# Fitting a minibinder to ribonuclease VapC

A phenylalanine sat among leucines and isoleucines on the helical surface of our target, the ribonuclease VapC from Bacteroidota. Around it lay polar side chains and short loops, and against this site rested a 67-residue minibinder that made most of its contacts through two helices. All the structures and outcomes here came from a predictive model rather than from measurement, and real binding may differ.

Target sequence: MDKKALILCDTNIIVDYFREDPTIRKELDHIGFDRLSISAVTEAELYQGMYKKETRATKELINKFSIIHIDKYISQRFTQLLFEYYGGRLLIGDAAIAATALDMDLQLYTRNTKDFKFIKGIRLYKPKTNKIPTGH

Starting binder: MKSRTSKEEKEELKYFLETALFFLTFLTIELLEALAENDGKNSSAILALLSFIAEIQEKIQKILDEL

At the outset, the binder's first helix ran across the target's Ile70, Phe78, Leu82, Phe83 and Tyr86. Its second helix faced the target's Val41, Ala44, Glu45, Gln48, Leu91 and Ile92. Every substitution was made in the binder, and each mutant was compared with the reference, meaning the best design up to that point.

## 1. Ile29Lys/Glu33Arg/Glu55Pro

Ile29Lys/Glu33Arg/Glu55Pro came out far behind in the prediction. The model could not place this mutant reliably, so we had only the old contacts to reason from. In the first helix, Ile29 had rested on the target's Thr79 and Phe83, while Glu33 grazed its Ser75. Glu55, in the second helix, just reached the target's Gln48. A charge on a greasy patch and a proline within a helix were both plausible culprits, but this mutant could not separate them. The starting design remained the reference.

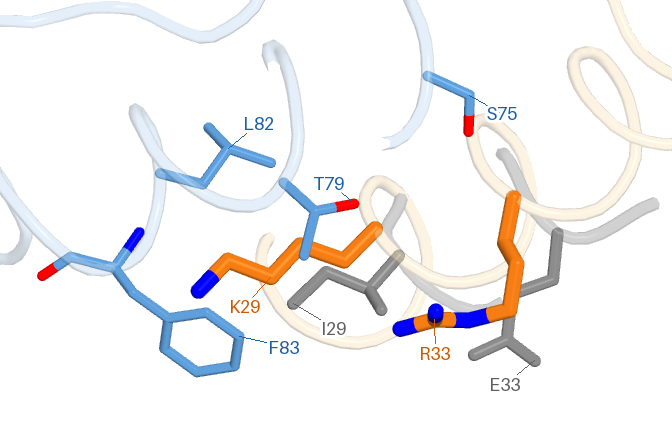
Ile29Lys and Glu33Arg, laid onto the earlier design's pose, are shown with old side chains in gray, new ones in orange and the target's Ser75, Thr79, Leu82 and Phe83 in blue. Only one of the repeated predictions is pictured each time, with dashes for its possible hydrogen bonds; only those that persist from model to model count as bonds in the text.

## 2. Glu55Pro

Glu55Pro alone was predicted to be severely damaging, again leaving no dependable pose. The glutamate had hardly touched the target's Gln48, so there was little contact to lose. Proline, however, lacks the backbone amide hydrogen that a helix needs, and it probably distorted the binder's second helix. It was discarded, and it could have accounted for the previous result by itself.

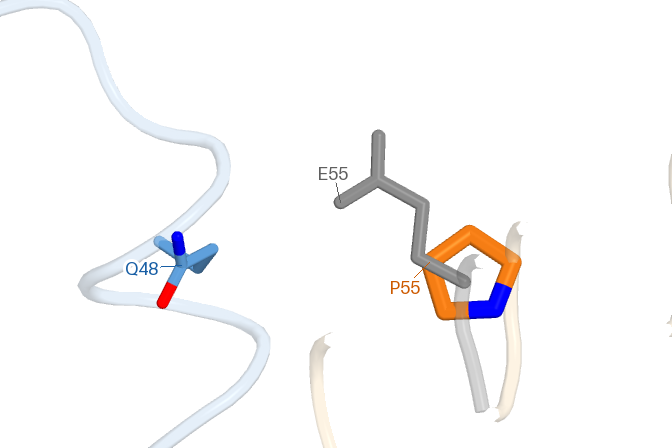
Glu55Pro is shown beside the target's Gln48.

## 3. Leu32Phe/Glu55Lys

With Leu32Phe/Glu55Lys, predicted affinity increased, and this mutant became the reference. Leu32, in the first helix, had lain against the target's Phe78 and made a backbone hydrogen bond to its Ser75. The larger phenylalanine spread across the target's Val41, Ile70, Ser75, Phe78 and Ala96. Nearby, the binder's Thr25 and Ile29 picked up the target's Leu82, although the binder's Asn42 lost a hydrogen bond to the target's His69.

Lys55 found no lasting partner here. A better-filled hydrophobic pocket was the tempting explanation, but the two substitutions were never tested separately, and the charge reversal may have contributed.

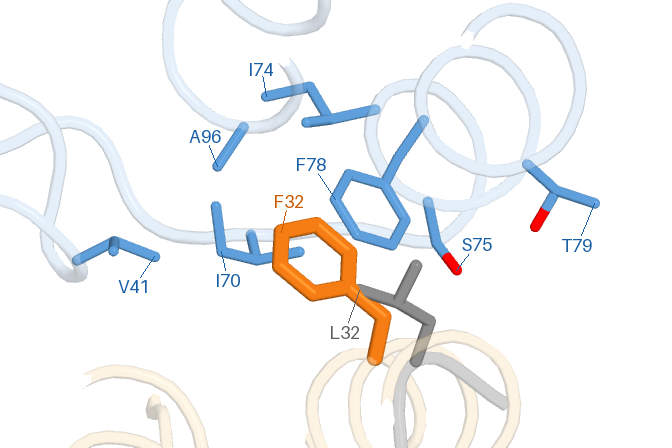
Leu32Phe is shown among the target's Val41, Ile70, Ser75, Phe78 and Ala96.

## 4. Ser51Gly

The calculation disfavored Ser51Gly, so it was dropped. From the second helix, the serine had sat against the target's Ala44 and Glu45, hydrogen bonding to the backbone of the latter. Glycine gave all this up and merely brushed the target's Gln48. Removing the side chain probably left a gap, and glycine's flexibility may also have loosened the helix.

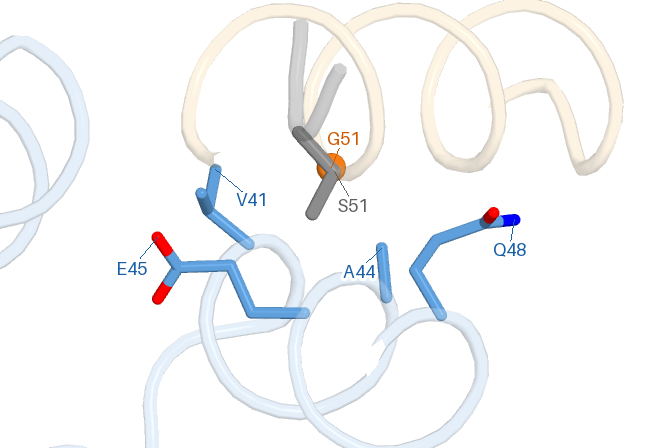
Ser51Gly is shown with the target's Val41, Ala44, Glu45 and Gln48.

## 5. Thr28Ala

Thr28Ala was predicted to be advantageous and was carried forward. Before and after, this first-helix position touched the target's Phe78 and Ile92, so the contacts alone did not explain the gain. Alanine may have helped by removing a hydroxyl from a tight, nonpolar spot, and it is also a better helix former than threonine.

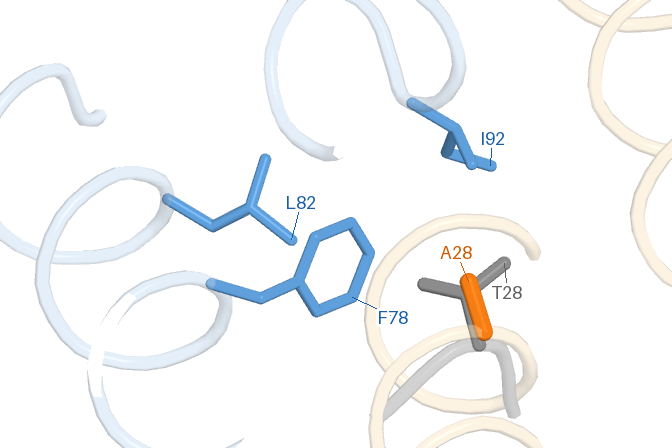
Thr28Ala is shown with the target's Phe78, Leu82 and Ile92.

## 6. Leu35Phe

Predicted affinity decreased with Leu35Phe, and the reference kept its leucine. Either side chain lay on the target's Ile70, but with the ring present, neighboring contacts shifted. The binder's Ala28 lost the target's Phe78, and its Asn42 came away from the target's His69. Its Phe32 traded the target's Val41 for Ile74. The extra bulk seemed to nudge the first helix out of its seat.

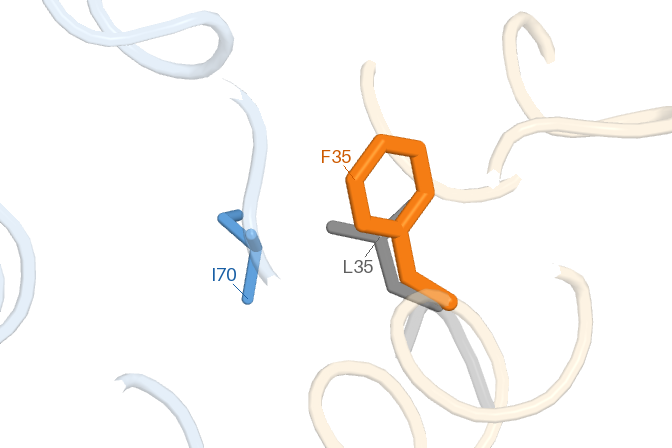
Leu35Phe is shown against the target's Ile70.

## 7. Ala28Glu

Ala28Glu was predicted to be very harmful and was not kept. The alanine had nestled against the target's Phe78 and Ile92, whereas the mutant had no convincing pose. Glutamate presumably brought both too much volume and a charge that these hydrophobic neighbors could not compensate.

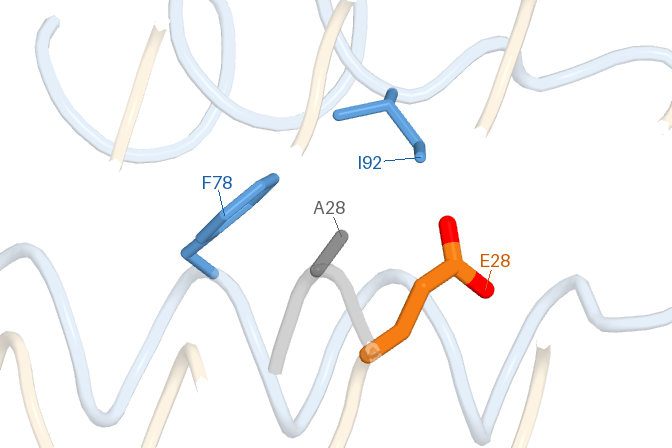
Ala28Glu is shown with the target's Phe78 and Ile92.

## 8. Ala54Ile

Ala54Ile came out ahead in the prediction and gave us a new reference. Alanine had reached only the target's Ile92 from the second helix, while isoleucine also met its Glu45 and Gly93. The larger nonpolar side chain probably filled spare room. That apparently outweighed two side effects: the binder's Glu58 now sat near the like charge of the target's Glu45, and the binder's Gln61 slipped off the target's Leu91.

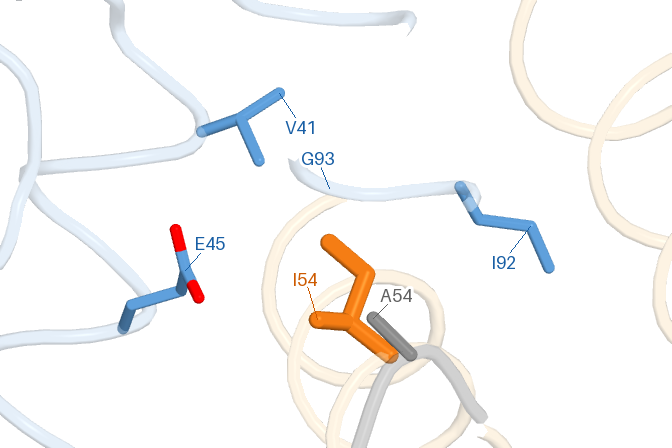
Ala54Ile is shown with the target's Val41, Glu45, Ile92 and Gly93.

## 9. Ile29Gln

Ile29Gln was disfavored by the calculation, and isoleucine stayed. It had covered the target's Thr79, Leu82 and Phe83, of which glutamine retained only Leu82. A flexible, polar side chain was apparently a poor match for this largely hydrophobic patch, even without a charge.

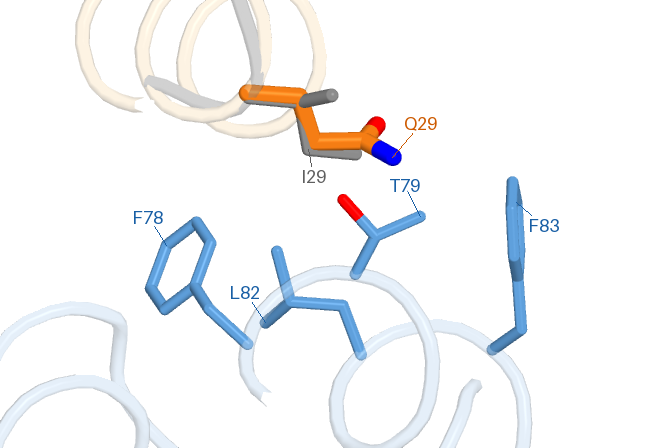
Ile29Gln is shown with the target's Phe78, Thr79, Leu82 and Phe83.

## 10. Ala20Glu

Ala20Glu was predicted to be harmless but brought no gain, so the reference stood. Neither side chain at this first-helix position made a persistent contact with the target. Backbone hydrogen bonds from the binder's Ala48 and Phe52 to the target's Gln48 disappeared, which suggested that they contributed little.

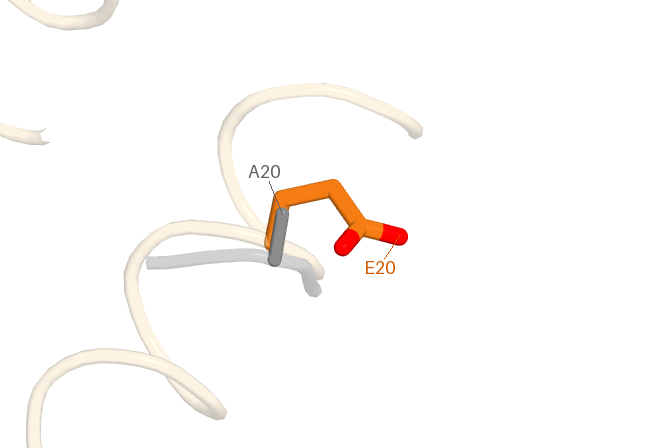
Ala20Glu is shown with no target residue close enough to be drawn.

## 11. Ala28Met/Leu35Phe/Ile54Asn

Ala28Met/Leu35Phe/Ile54Asn fell far behind in the prediction and was set aside, with no trustworthy pose to inspect. Methionine demanded room where alanine had fitted against the target's Phe78 and Ile92. Phenylalanine, over the target's Ile70, had already been disfavored alone. Asparagine put a polar group where isoleucine had covered the target's Ile92 and Gly93. Each was a reasonable suspect, and the blame could not be apportioned.

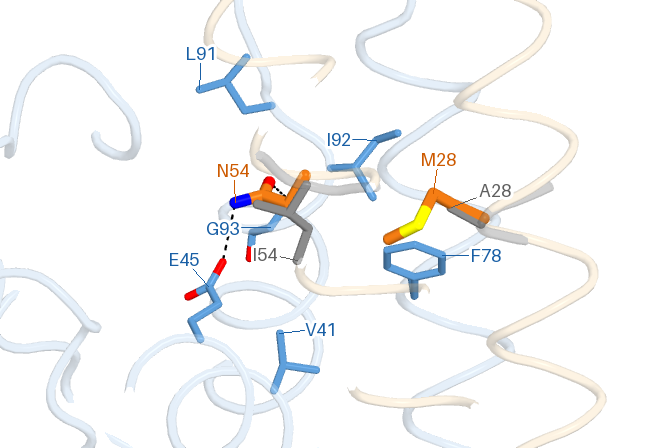
Ile54Asn and Ala28Met are shown with the target's Val41, Glu45, Phe78, Leu91, Ile92 and Gly93.

## 12. Glu33Lys/Ser51Val/Gln57Asp

The calculation favored Glu33Lys/Ser51Val/Gln57Asp, and all three substitutions entered the reference. Lys33, like the glutamate before it, only skimmed the target's Ser75. Val51 stayed against the target's Ala44 and Glu45, and exchanged the serine's hydrogen bond to the target's Gln48 for packing. Asp57 preserved the hydrogen bond to the backbone of the target's Ile92 but no longer reached its Leu91, which the binder's Gln61 took up again.

Meanwhile, the binder's Ile54 lost touch with the target's Glu45, and the backbone hydrogen bonds to the target's Gln48 vanished. A snugger fit at Val51 was one possible source of the gain, though no mutant isolated it.

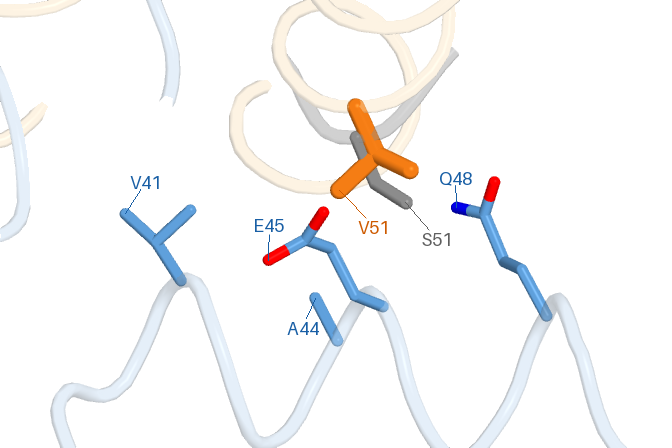
Ser51Val is shown with the target's Val41, Ala44, Glu45 and Gln48.

## 13. Glu58Arg

Glu58Arg left predicted affinity essentially unchanged and was not adopted. On paper it looked attractive, since a like-charge encounter between the second helix and the target's Glu45 became a salt bridge. The binder's Phe22 also settled onto the target's Tyr86. Perhaps water screened these charges enough that their sign mattered little.

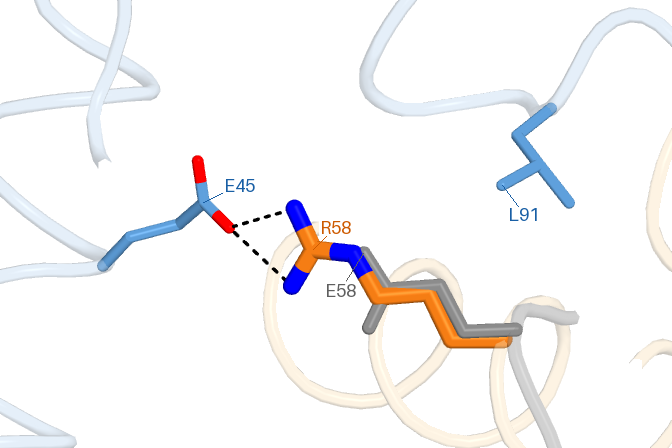
Glu58Arg is shown with the target's Glu45 and Leu91.

## 14. Thr19Lys/Leu21Arg

Thr19Lys/Leu21Arg was predicted to be tolerated, without displacing the reference. Neither original side chain, both in the first helix, had engaged the target steadily. Lys19 stayed clear too, while Arg21 hydrogen bonded to the backbone of the target's Leu90. The binder's Phe22 gained the target's Tyr86, but its Asn42 lost a hydrogen bond to the backbone of the target's Ile70. These peripheral changes may have canceled out, or simply been minor.

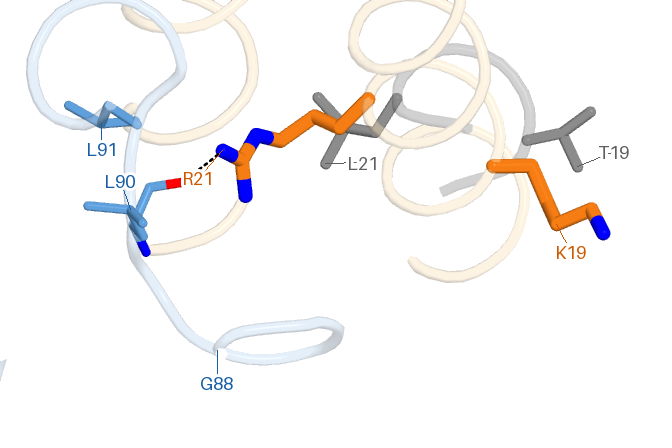
Leu21Arg and Thr19Lys are shown with the target's Gly88, Leu90 and Leu91.

## 15. Thr19Lys/Thr25Ser/Ser43Tyr

Thr19Lys/Thr25Ser/Ser43Tyr came out about level in the prediction, so none of it was retained. Lys19 again found no partner. Thr25 had leaned on the target's Leu82, whereas the smaller serine only grazed Leu82 and Ile92. In the binder's loop, Tyr43 added packing and a hydrogen bond with the target's His69, where serine had made no steady contact.

The neighboring Asn42, however, lost its bond to the backbone of the target's Ile70. The binder's Phe22 and Ile29 gained the target's Tyr86 and Phe78, respectively. Contacts seemed to have been redistributed with no net benefit.

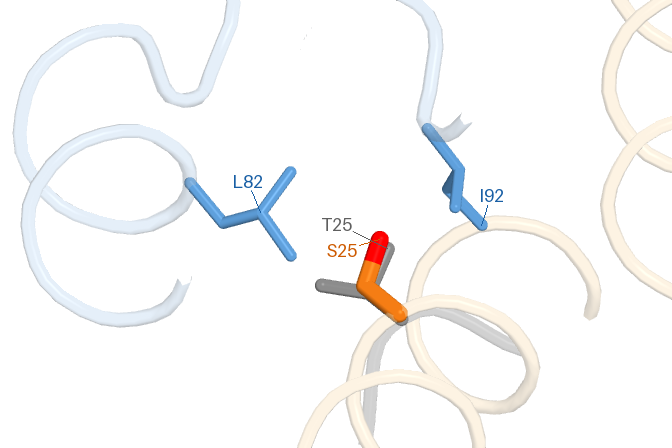
Thr25Ser is shown with the target's Leu82 and Ile92.

## 16. Thr25Ser/Leu35Ala

Thr25Ser/Leu35Ala made no clear difference to predicted affinity, and the reference held. Ser25 again loosened the contact with the target's Leu82, while Ala35 still reached the target's Ile70, as leucine had. The binder's Phe22 and Ile29 once more picked up the target's Tyr86 and Phe78, possibly compensating. Set beside Leu35Phe, this suggested that position 35 accepted shrinking more readily than growing.

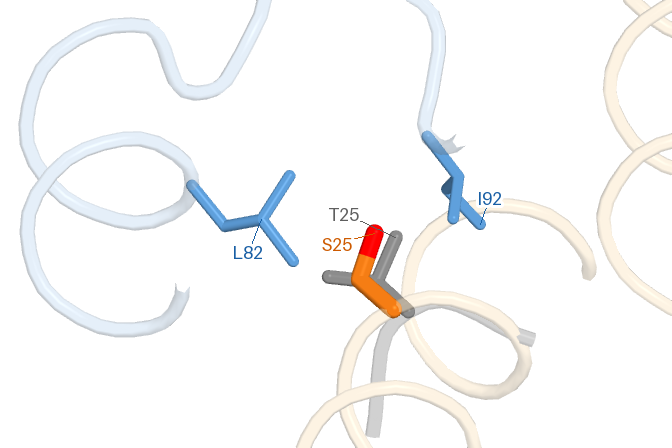
Thr25Ser is shown next to the target's Leu82 and Ile92.

## 17. Leu21Arg

Leu21Arg alone was predicted to be neutral and was left out. Where leucine had made no lasting contact, arginine again reached the backbone of the target's Leu90, and the binder's Phe22 again met the target's Tyr86. This time no contact was lost, which suggested that these additions at the rim were worth little.

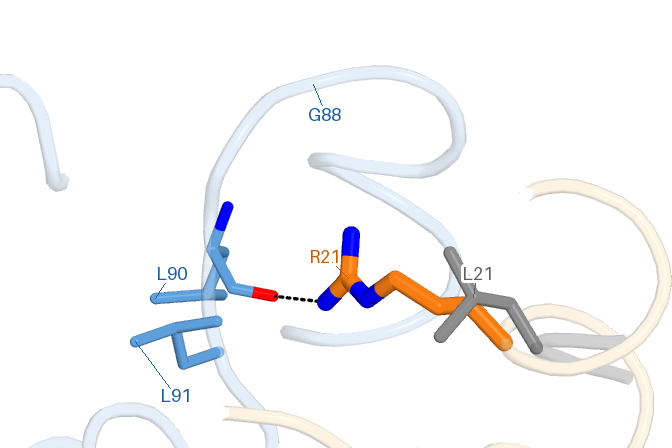
Leu21Arg is shown with the target's Gly88, Leu90 and Leu91.

## What the target asked of a binder

The best design was mutant 12, which carried Thr28Ala/Leu32Phe/Glu33Lys/Ser51Val/Ala54Ile/Glu55Lys/Gln57Asp. It came out far ahead of the start in the prediction, with a confidently modelled interface. In that model, the binder's Lys55 formed a salt bridge with the target's Glu45, a contact not seen when the lysine first appeared.

Final binder: MKSRTSKEEKEELKYFLETALFFLTFLAIELFKALAENDGKNSSAILALLVFIIKIDEKIQKILDEL

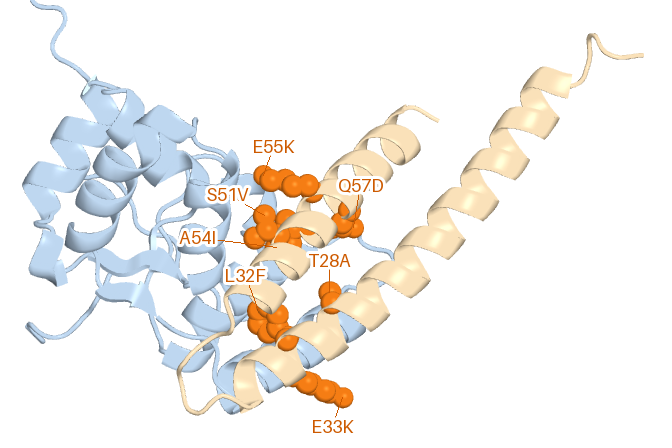
The whole final complex is shown with the target in pale blue, the binder in pale orange and the side chains that differ from the start as orange spheres.

The predictions favored a hydrophobic interface with each side chain sized to its place. On the binder's first helix, that meant a small alanine at 28 against the target's Phe78 and Ile92, and isoleucine at 29 across its Thr79, Leu82 and Phe83. Phenylalanine at 32, which arrived with a second substitution, filled the space bounded by the target's Val41, Ile70, Phe78 and Ala96. Position 35 suited a modest aliphatic side chain over the target's Ile70.

On the second helix, the calculation favored isoleucine at 54 against the target's Ile92 and Gly93. The best design also placed valine at 51 on the target's Ala44, Glu45 and Gln48, and kept a polar side chain at 57 bonded to the backbone of the target's Ile92, though neither choice was tested alone.

The predictions argued against glutamate at binder position 28, glutamine at 29, an aromatic ring at 35, glycine at 51 and proline at 55. Extra salt bridges and hydrogen bonds around the rim brought no clear predicted gain, so the priority was close nonpolar packing presented by two intact helices.